Substitutions in a minibinder against an Acetobacterium metallohydrolase

The target was a D-Ala-D-Ala carboxypeptidase family metallohydrolase from Acetobacterium.

Target sequence: MGPLTENRLFREQLSVISMDGDGATPHFTKGKFACDCQGAYCDGFPGAMDLWLMLKLEALRNALDSLVIITSGLRCEIRNGEVGGIPRSKHRIGQAADLYAPGIDIERVASIAESLGLTTILYQEQGFVHCEV

Starting binder sequence: NKVLEFAKKNPKLFIKIAIAMIEAELHMSKELSEKNKKKLKKLAKKYGQSYEFIVMMRKAMQQ

In silico complex, binder last:
Amino acid sequence: MGPLTENRLFREQLSVISMDGDGATPHFTKGKFACDCQGAYCDGFPGAMDLWLMLKLEALRNALDSLVIITSGLRCEIRNGEVGGIPRSKHRIGQAADLYAPGIDIERVASIAESLGLTTILYQEQGFVHCEV
Amino acid sequence: NKVLEFAKKNPKLFIKIAIAMIEAELHMSKELSEKNKKKLKKLAKKYGQSYEFIVMMRKAMQQ
């Protein structure tokens, strides 16, 4: 079994671990990451949020010491296509989240996110940061 | 897998340690400096874990 396969299996087994059994961290409940198709194509949870992403988002929220709003989390295949996402978008597998923090520049949010090991893309016109693992 | 077994038995403690490690940026570099080894030893002591286990956990978070 190759290193990527072993890492994927380990991460999948860890993804069921949470502080309250919903795959949540202190500031981020599962529901905040629901697919925004609003029931059109899925039940909101076409997959599970990646544990390491969730832990880094919690660390980001703590470093910002401010509200962080998730604008996009999980995406089902159809919703991903509707918003122009690439077919293998990390949103489809719970490895990405789009977010902003009211009152904090998105460049600063991205800088702090990168210091915690998140990869970021700035969407200046839309006012959010895409964060992925 | 010792990290997975620990996390299953101690989910709240595992998450606390993981968040603390990320906040200290101890998961970022592949190489362990002497400064970061000292920080990992302090983290291990704080949460009642062996240094060896904390190093294994750090490696898992880098995957």

All structures, and all judgments of whether a substitution strengthened, weakened or maintained binding, were computed rather than measured.

Design 1. H27L replaced a binder loop histidine that lay against target L116 and hydrogen-bonded to its backbone. The design ranked about level with the start and was set aside. Leucine only grazed L116, and the binder shifted. New contacts with target L51 and P26 may have offset the lost bond and the loss of packing on target L55.

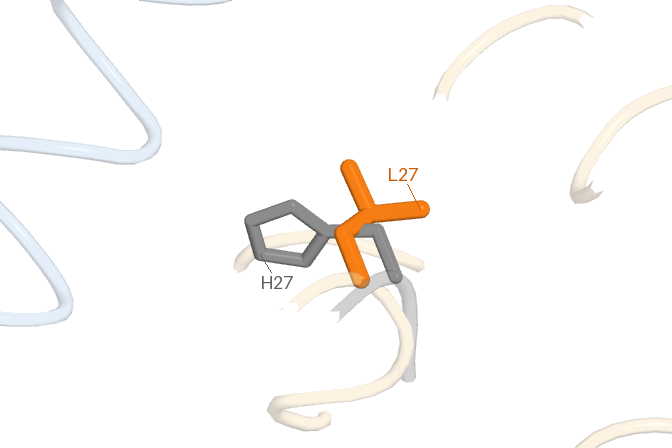
H27L, with the old binder overlaid on the new pose, the old side chain gray and the new orange; target residues, blue in other close-ups, are too distant to appear. Only one of the repeated predictions is pictured each time, with dashes for its possible hydrogen bonds; only those that persist from model to model count as bonds in the text.

Design 2. I22P changed an isoleucine in binder helix 2 that nestled among target L55, K56, A59 and L116. It ranked far lower than the start. The binder could no longer be placed reliably. Proline lacks the backbone hydrogen-bond donor a helix uses, so it probably disturbed the helix besides removing a well-fitted side chain.

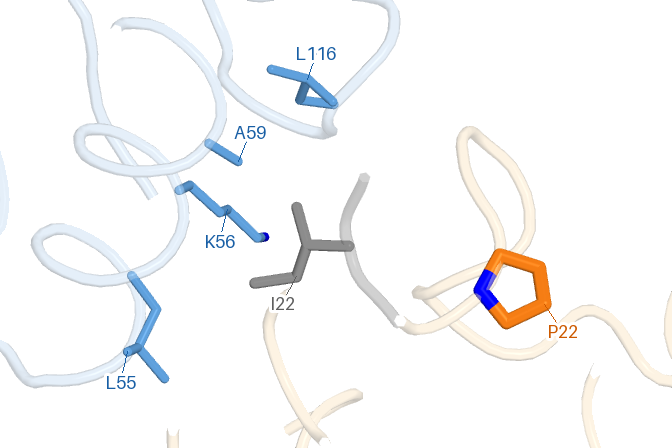
I22P, overlaid on the earlier pose, with target L55, K56, A59 and L116.

Design 3. E23K reversed the charge of a helix 2 glutamate that touched target A59 and hydrogen-bonded to target N62. The result ranked lower than the start. Lysine scarcely reached N62 and left A59, suggesting that its flexible, positively charged side chain settled poorly on this patch.

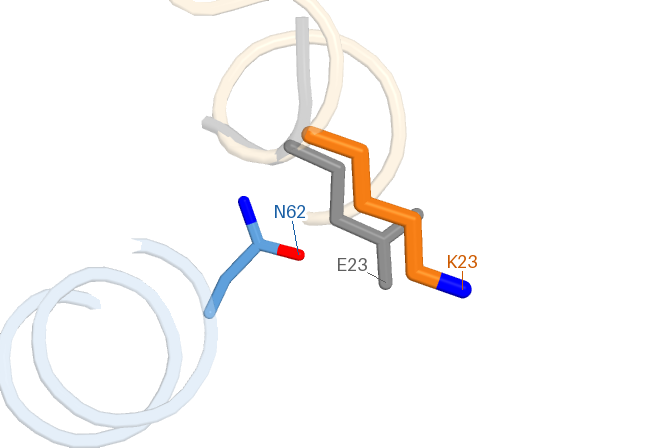
E23K beside target N62, with the old binder overlaid on the new pose.

Design 4. F14S exchanged a helix 2 phenylalanine resting on target L14 for serine. This ranked far lower than the start, and no dependable binding arrangement emerged. Small, polar serine presumably could not cover the hydrophobic surface that the ring had shielded from water.

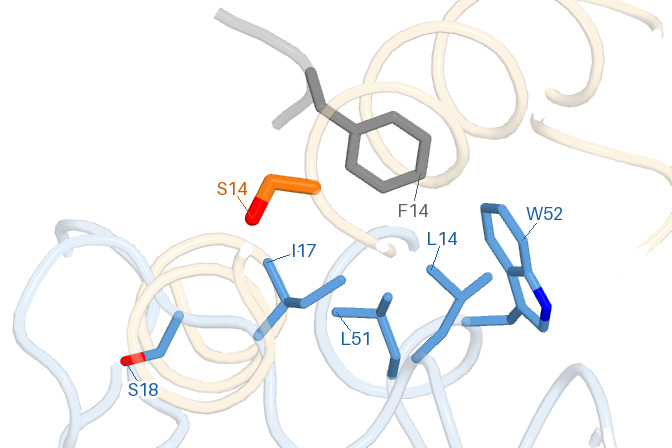
F14S, overlaid on the earlier pose, with target L14, I17, S18, L51 and W52.

Design 5. E25G and Q63F altered two binder loop residues. E25 touched and hydrogen-bonded to target S115, while Q63 lay against target N7 and made a backbone hydrogen bond with it. The pair ranked higher than the start and was carried forward. G25 had no lasting target contact, whereas F63 stayed against N7 and made a backbone hydrogen bond to target R11. A more flexible loop or a better-seated chain end might have helped, but neither substitution was tested alone.

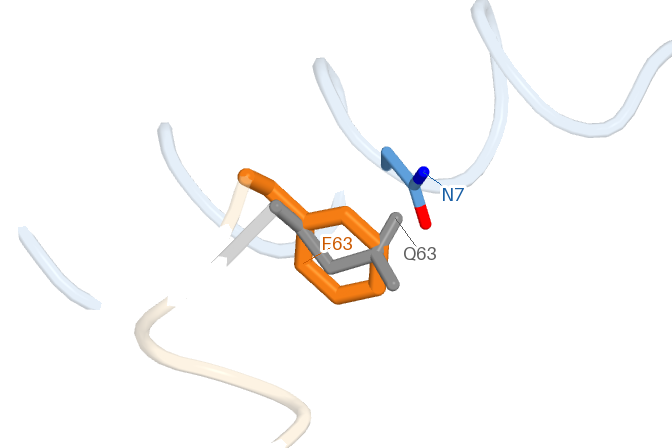
Q63F beside target N7.

Design 6. E23K was tried in this new background, where the glutamate still met target A59 and N62. It ranked lower than the best design so far. Lysine again only brushed N62, and the binder moved, separating its I15 from target L55 and its I22 from target K56. A poor fit at position 23 seemed to unsettle packing along the helix.

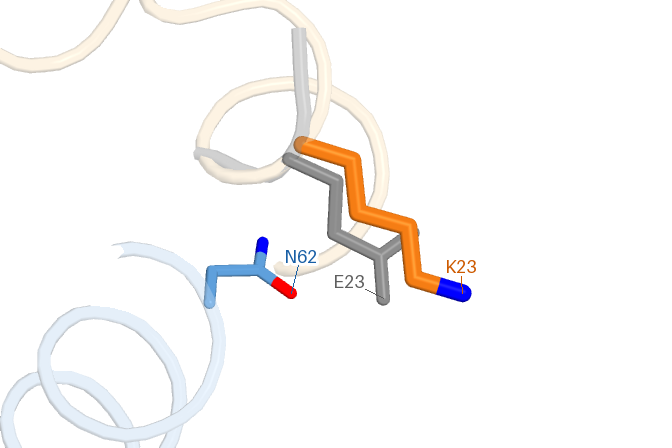
E23K near target N62, with the old binder overlaid on the new pose.

Design 7. I15T put threonine in place of a helix 2 isoleucine that leaned on target L55. The design ranked lower than the best so far. Threonine made only glancing contact with target L51, and binder F14 lost target W52. The shorter, more polar side chain was probably a poor match for these leucines.

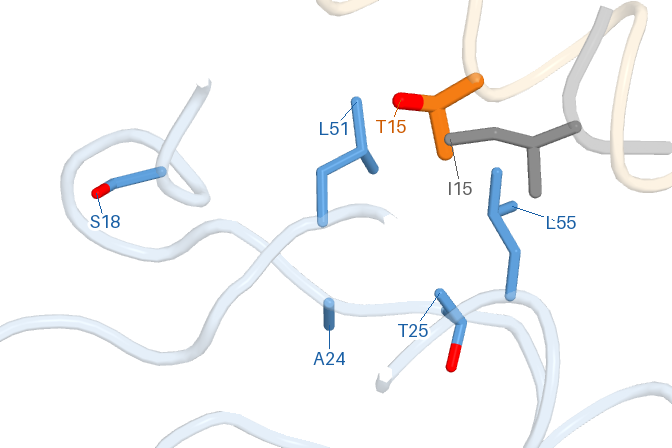
I15T with target S18, A24, T25, L51 and L55.

Design 8. I22R placed arginine where binder I22 met target L55, K56, A59 and L116. Against the best design so far, it ranked far lower. The prediction gave no trustworthy placement. A long, charged side chain likely could not fit this largely nonpolar site, particularly beside the positive K56.

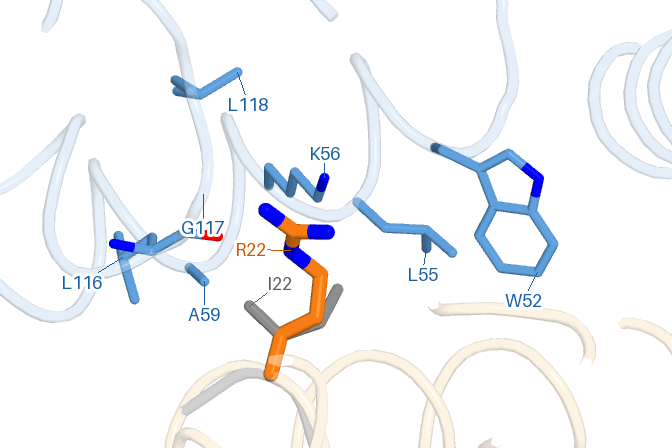
I22R, overlaid on the earlier pose, with target residues including L55, K56, A59 and L116.

Design 9. H27L, now alongside E25G and Q63F, removed the histidine that touched target L116 and bonded to its backbone. It ranked lower than the best design so far. Leucine held no stable contact, and binder F14 parted from target W52. Unlike in design 1, no new contacts appeared elsewhere, which may explain why the loss mattered here.

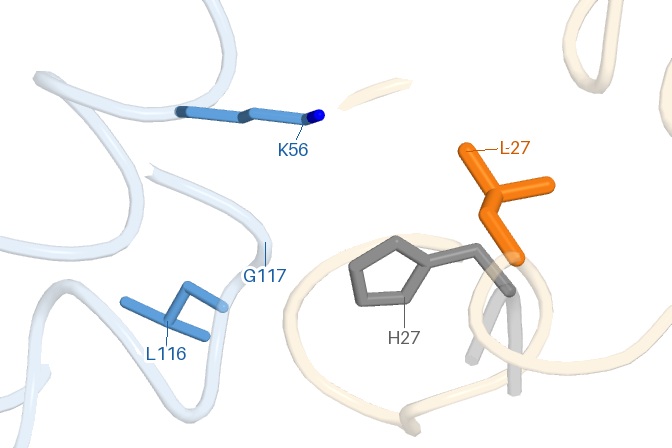
H27L with target K56, L116 and G117.

Design 10. F14Y added a hydroxyl to a binder ring that by now contacted target L14, L51 and W52. The variant ranked lower than the best design so far. Tyrosine kept only L14, and binder I22 lost target K56 and L116, although other helix 2 contacts formed. The hydroxyl was probably hard to bury in this hydrophobic patch.

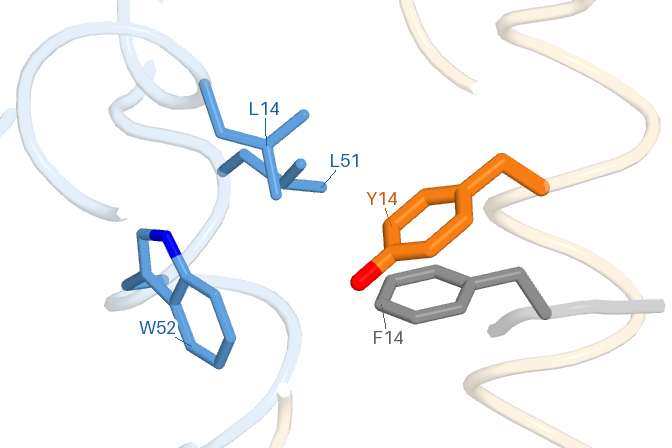
F14Y with target L14, L51 and W52.

Design 11. V3A shortened a valine in binder helix 1 that sat against target F10. It ranked far lower than the best design so far. Alanine still touched F10, but binder L4 no longer did, and binder F14 and F63 lost target W52 and N7, respectively. Valine's branched bulk may have braced several neighbouring contacts.

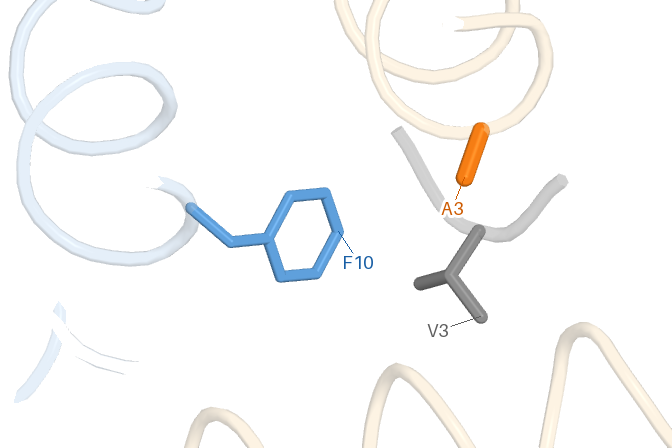
V3A beside target F10.

Design 12. A18L enlarged a helix 2 alanine in contact with target L55. This design ranked far lower than the best so far. Leucine reached L55, but binder I15 and I19 both lost it, and binder F14 lost target W52. The extra bulk likely wedged apart closely fitting surfaces.

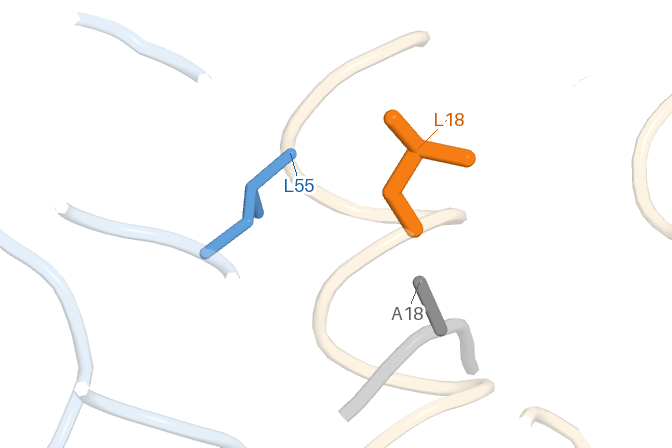
A18L beside target L55.

Design 13. R58W replaced an arginine in binder helix 4 that had no persistent target contact. It ranked higher and became the best design so far. Tryptophan had no such contact either. Elsewhere, binder I15 and I19 gained target T25 and P26, and binder M61 made a backbone hydrogen bond to target W52, while some packing on target W52, L55 and L116 disappeared. The benefit was presumably indirect, and the contacts did not establish its cause.

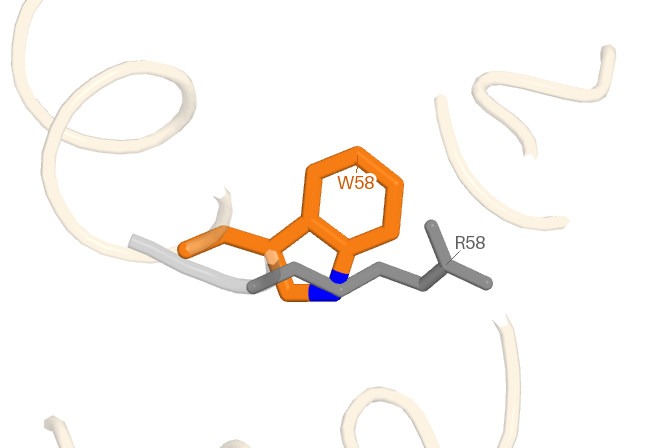
R58W, with no target residue near enough to draw.

Design 14. A20G removed the methyl group of a helix 2 alanine that did not consistently touch the target. The design ranked higher than the best so far, and the substitution was kept. Glycine also stayed clear, but binder I19 regained target L55, binder H27 bonded to the backbone of target S115, and binder M61 added a backbone hydrogen bond to target R11. Glycine usually destabilizes helices, yet here it may have let the binder settle more closely.

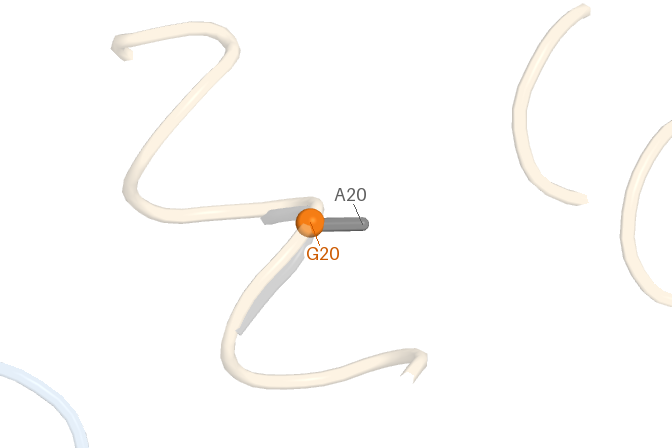
A20G, with no target residue near enough to draw.

Design 15. L4G and Q62A were made together. Binder L4, in helix 1, covered target F10, Q13, L14 and I17, while the binder's loop residue Q62 made a backbone hydrogen bond to target R11. The combination ranked far lower than the best design so far. G4 merely skimmed F10 and Q13, and A62 made its backbone bond to target K56. The binder shifted, gaining hydrogen bonds near its N-terminus but losing helix 2 packing. Removing leucine's broad contact was a plausible cause, though the two effects could not be separated.

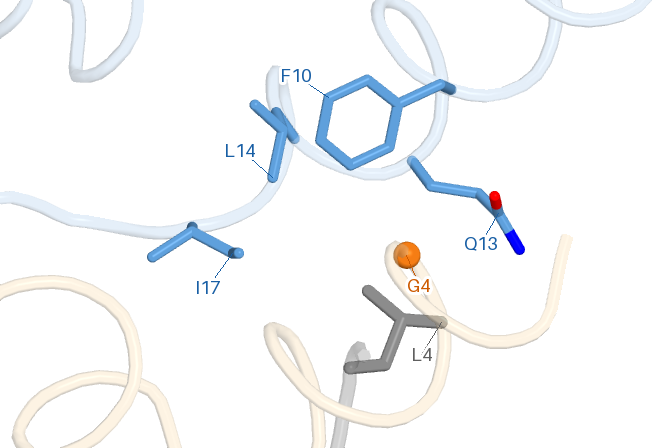
L4G with target F10, Q13, L14 and I17.

Design 16. E23K and A24N changed neighbours in helix 2, where E23 engaged target A59 and N62 and binder A24 had no regular target partner. Together they ranked far lower than the best design so far. Lysine hardly touched target P26 and N62, asparagine found no partner, and binder H27 lost its bond to target S115. Lysine probably contributed, given its earlier results, but the share due to A24N remained unknown.

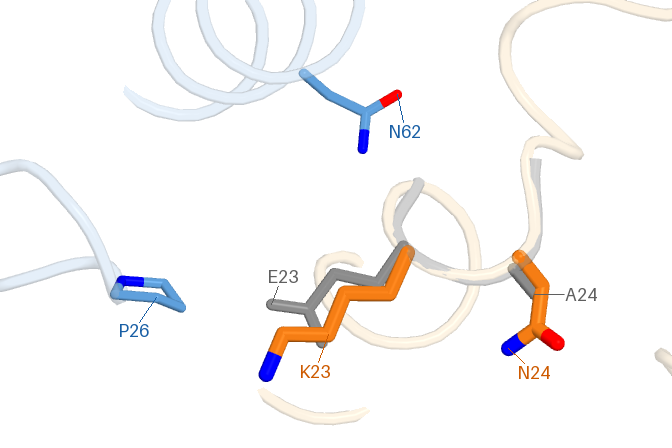
E23K and A24N with target P26 and N62, the old binder overlaid on the new pose.

Design 17. E23M put methionine in place of the glutamate that touched target A59 and hydrogen-bonded to N62. It ranked on a par with the best design so far and was not adopted. Methionine lay across target A59, N62 and A63, while binder F63 lost target W52. Nonpolar packing could apparently stand in for the hydrogen bond.

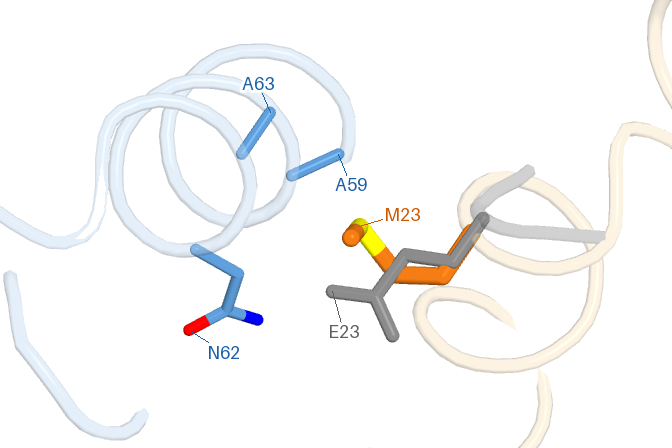
E23M with target A59, N62 and A63.

The best overall was design 14, carrying A20G, E25G, R58W and Q63F. It ranked far higher than the start, and its interface was predicted with confidence.

Final binder sequence: NKVLEFAKKNPKLFIKIAIGMIEAGLHMSKELSEKNKKKLKKLAKKYGQSYEFIVMMWKAMQF

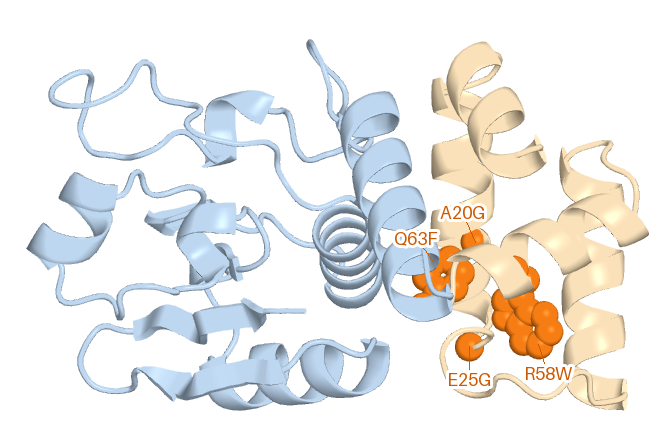
The final complex, with the target pale blue, the binder pale orange and side chains that differ from the start shown as orange spheres.

The predictions favored closely fitted hydrophobic side chains at the core of the interface. Binder V3 and L4 covered the region around target F10, binder F14 met target L14 and L51, and binder I15, A18, I19 and I22 gathered around target L55. At the edges, they favored binder H27 against target S115 and L116, and either glutamate or methionine at binder position 23 against target A59 and N62. Binder residues 61 to 63 added backbone hydrogen bonds and packing near target R11, W52 and K56. Binder G20 and W58 were also preferred despite lacking steady contact, so positions outside the interface merited attention too.

The predictions argued against shrinking binder V3, and probably L4, adding polarity at positions 14 or 15, enlarging A18 to leucine, placing proline or arginine at 22, and placing lysine at 23.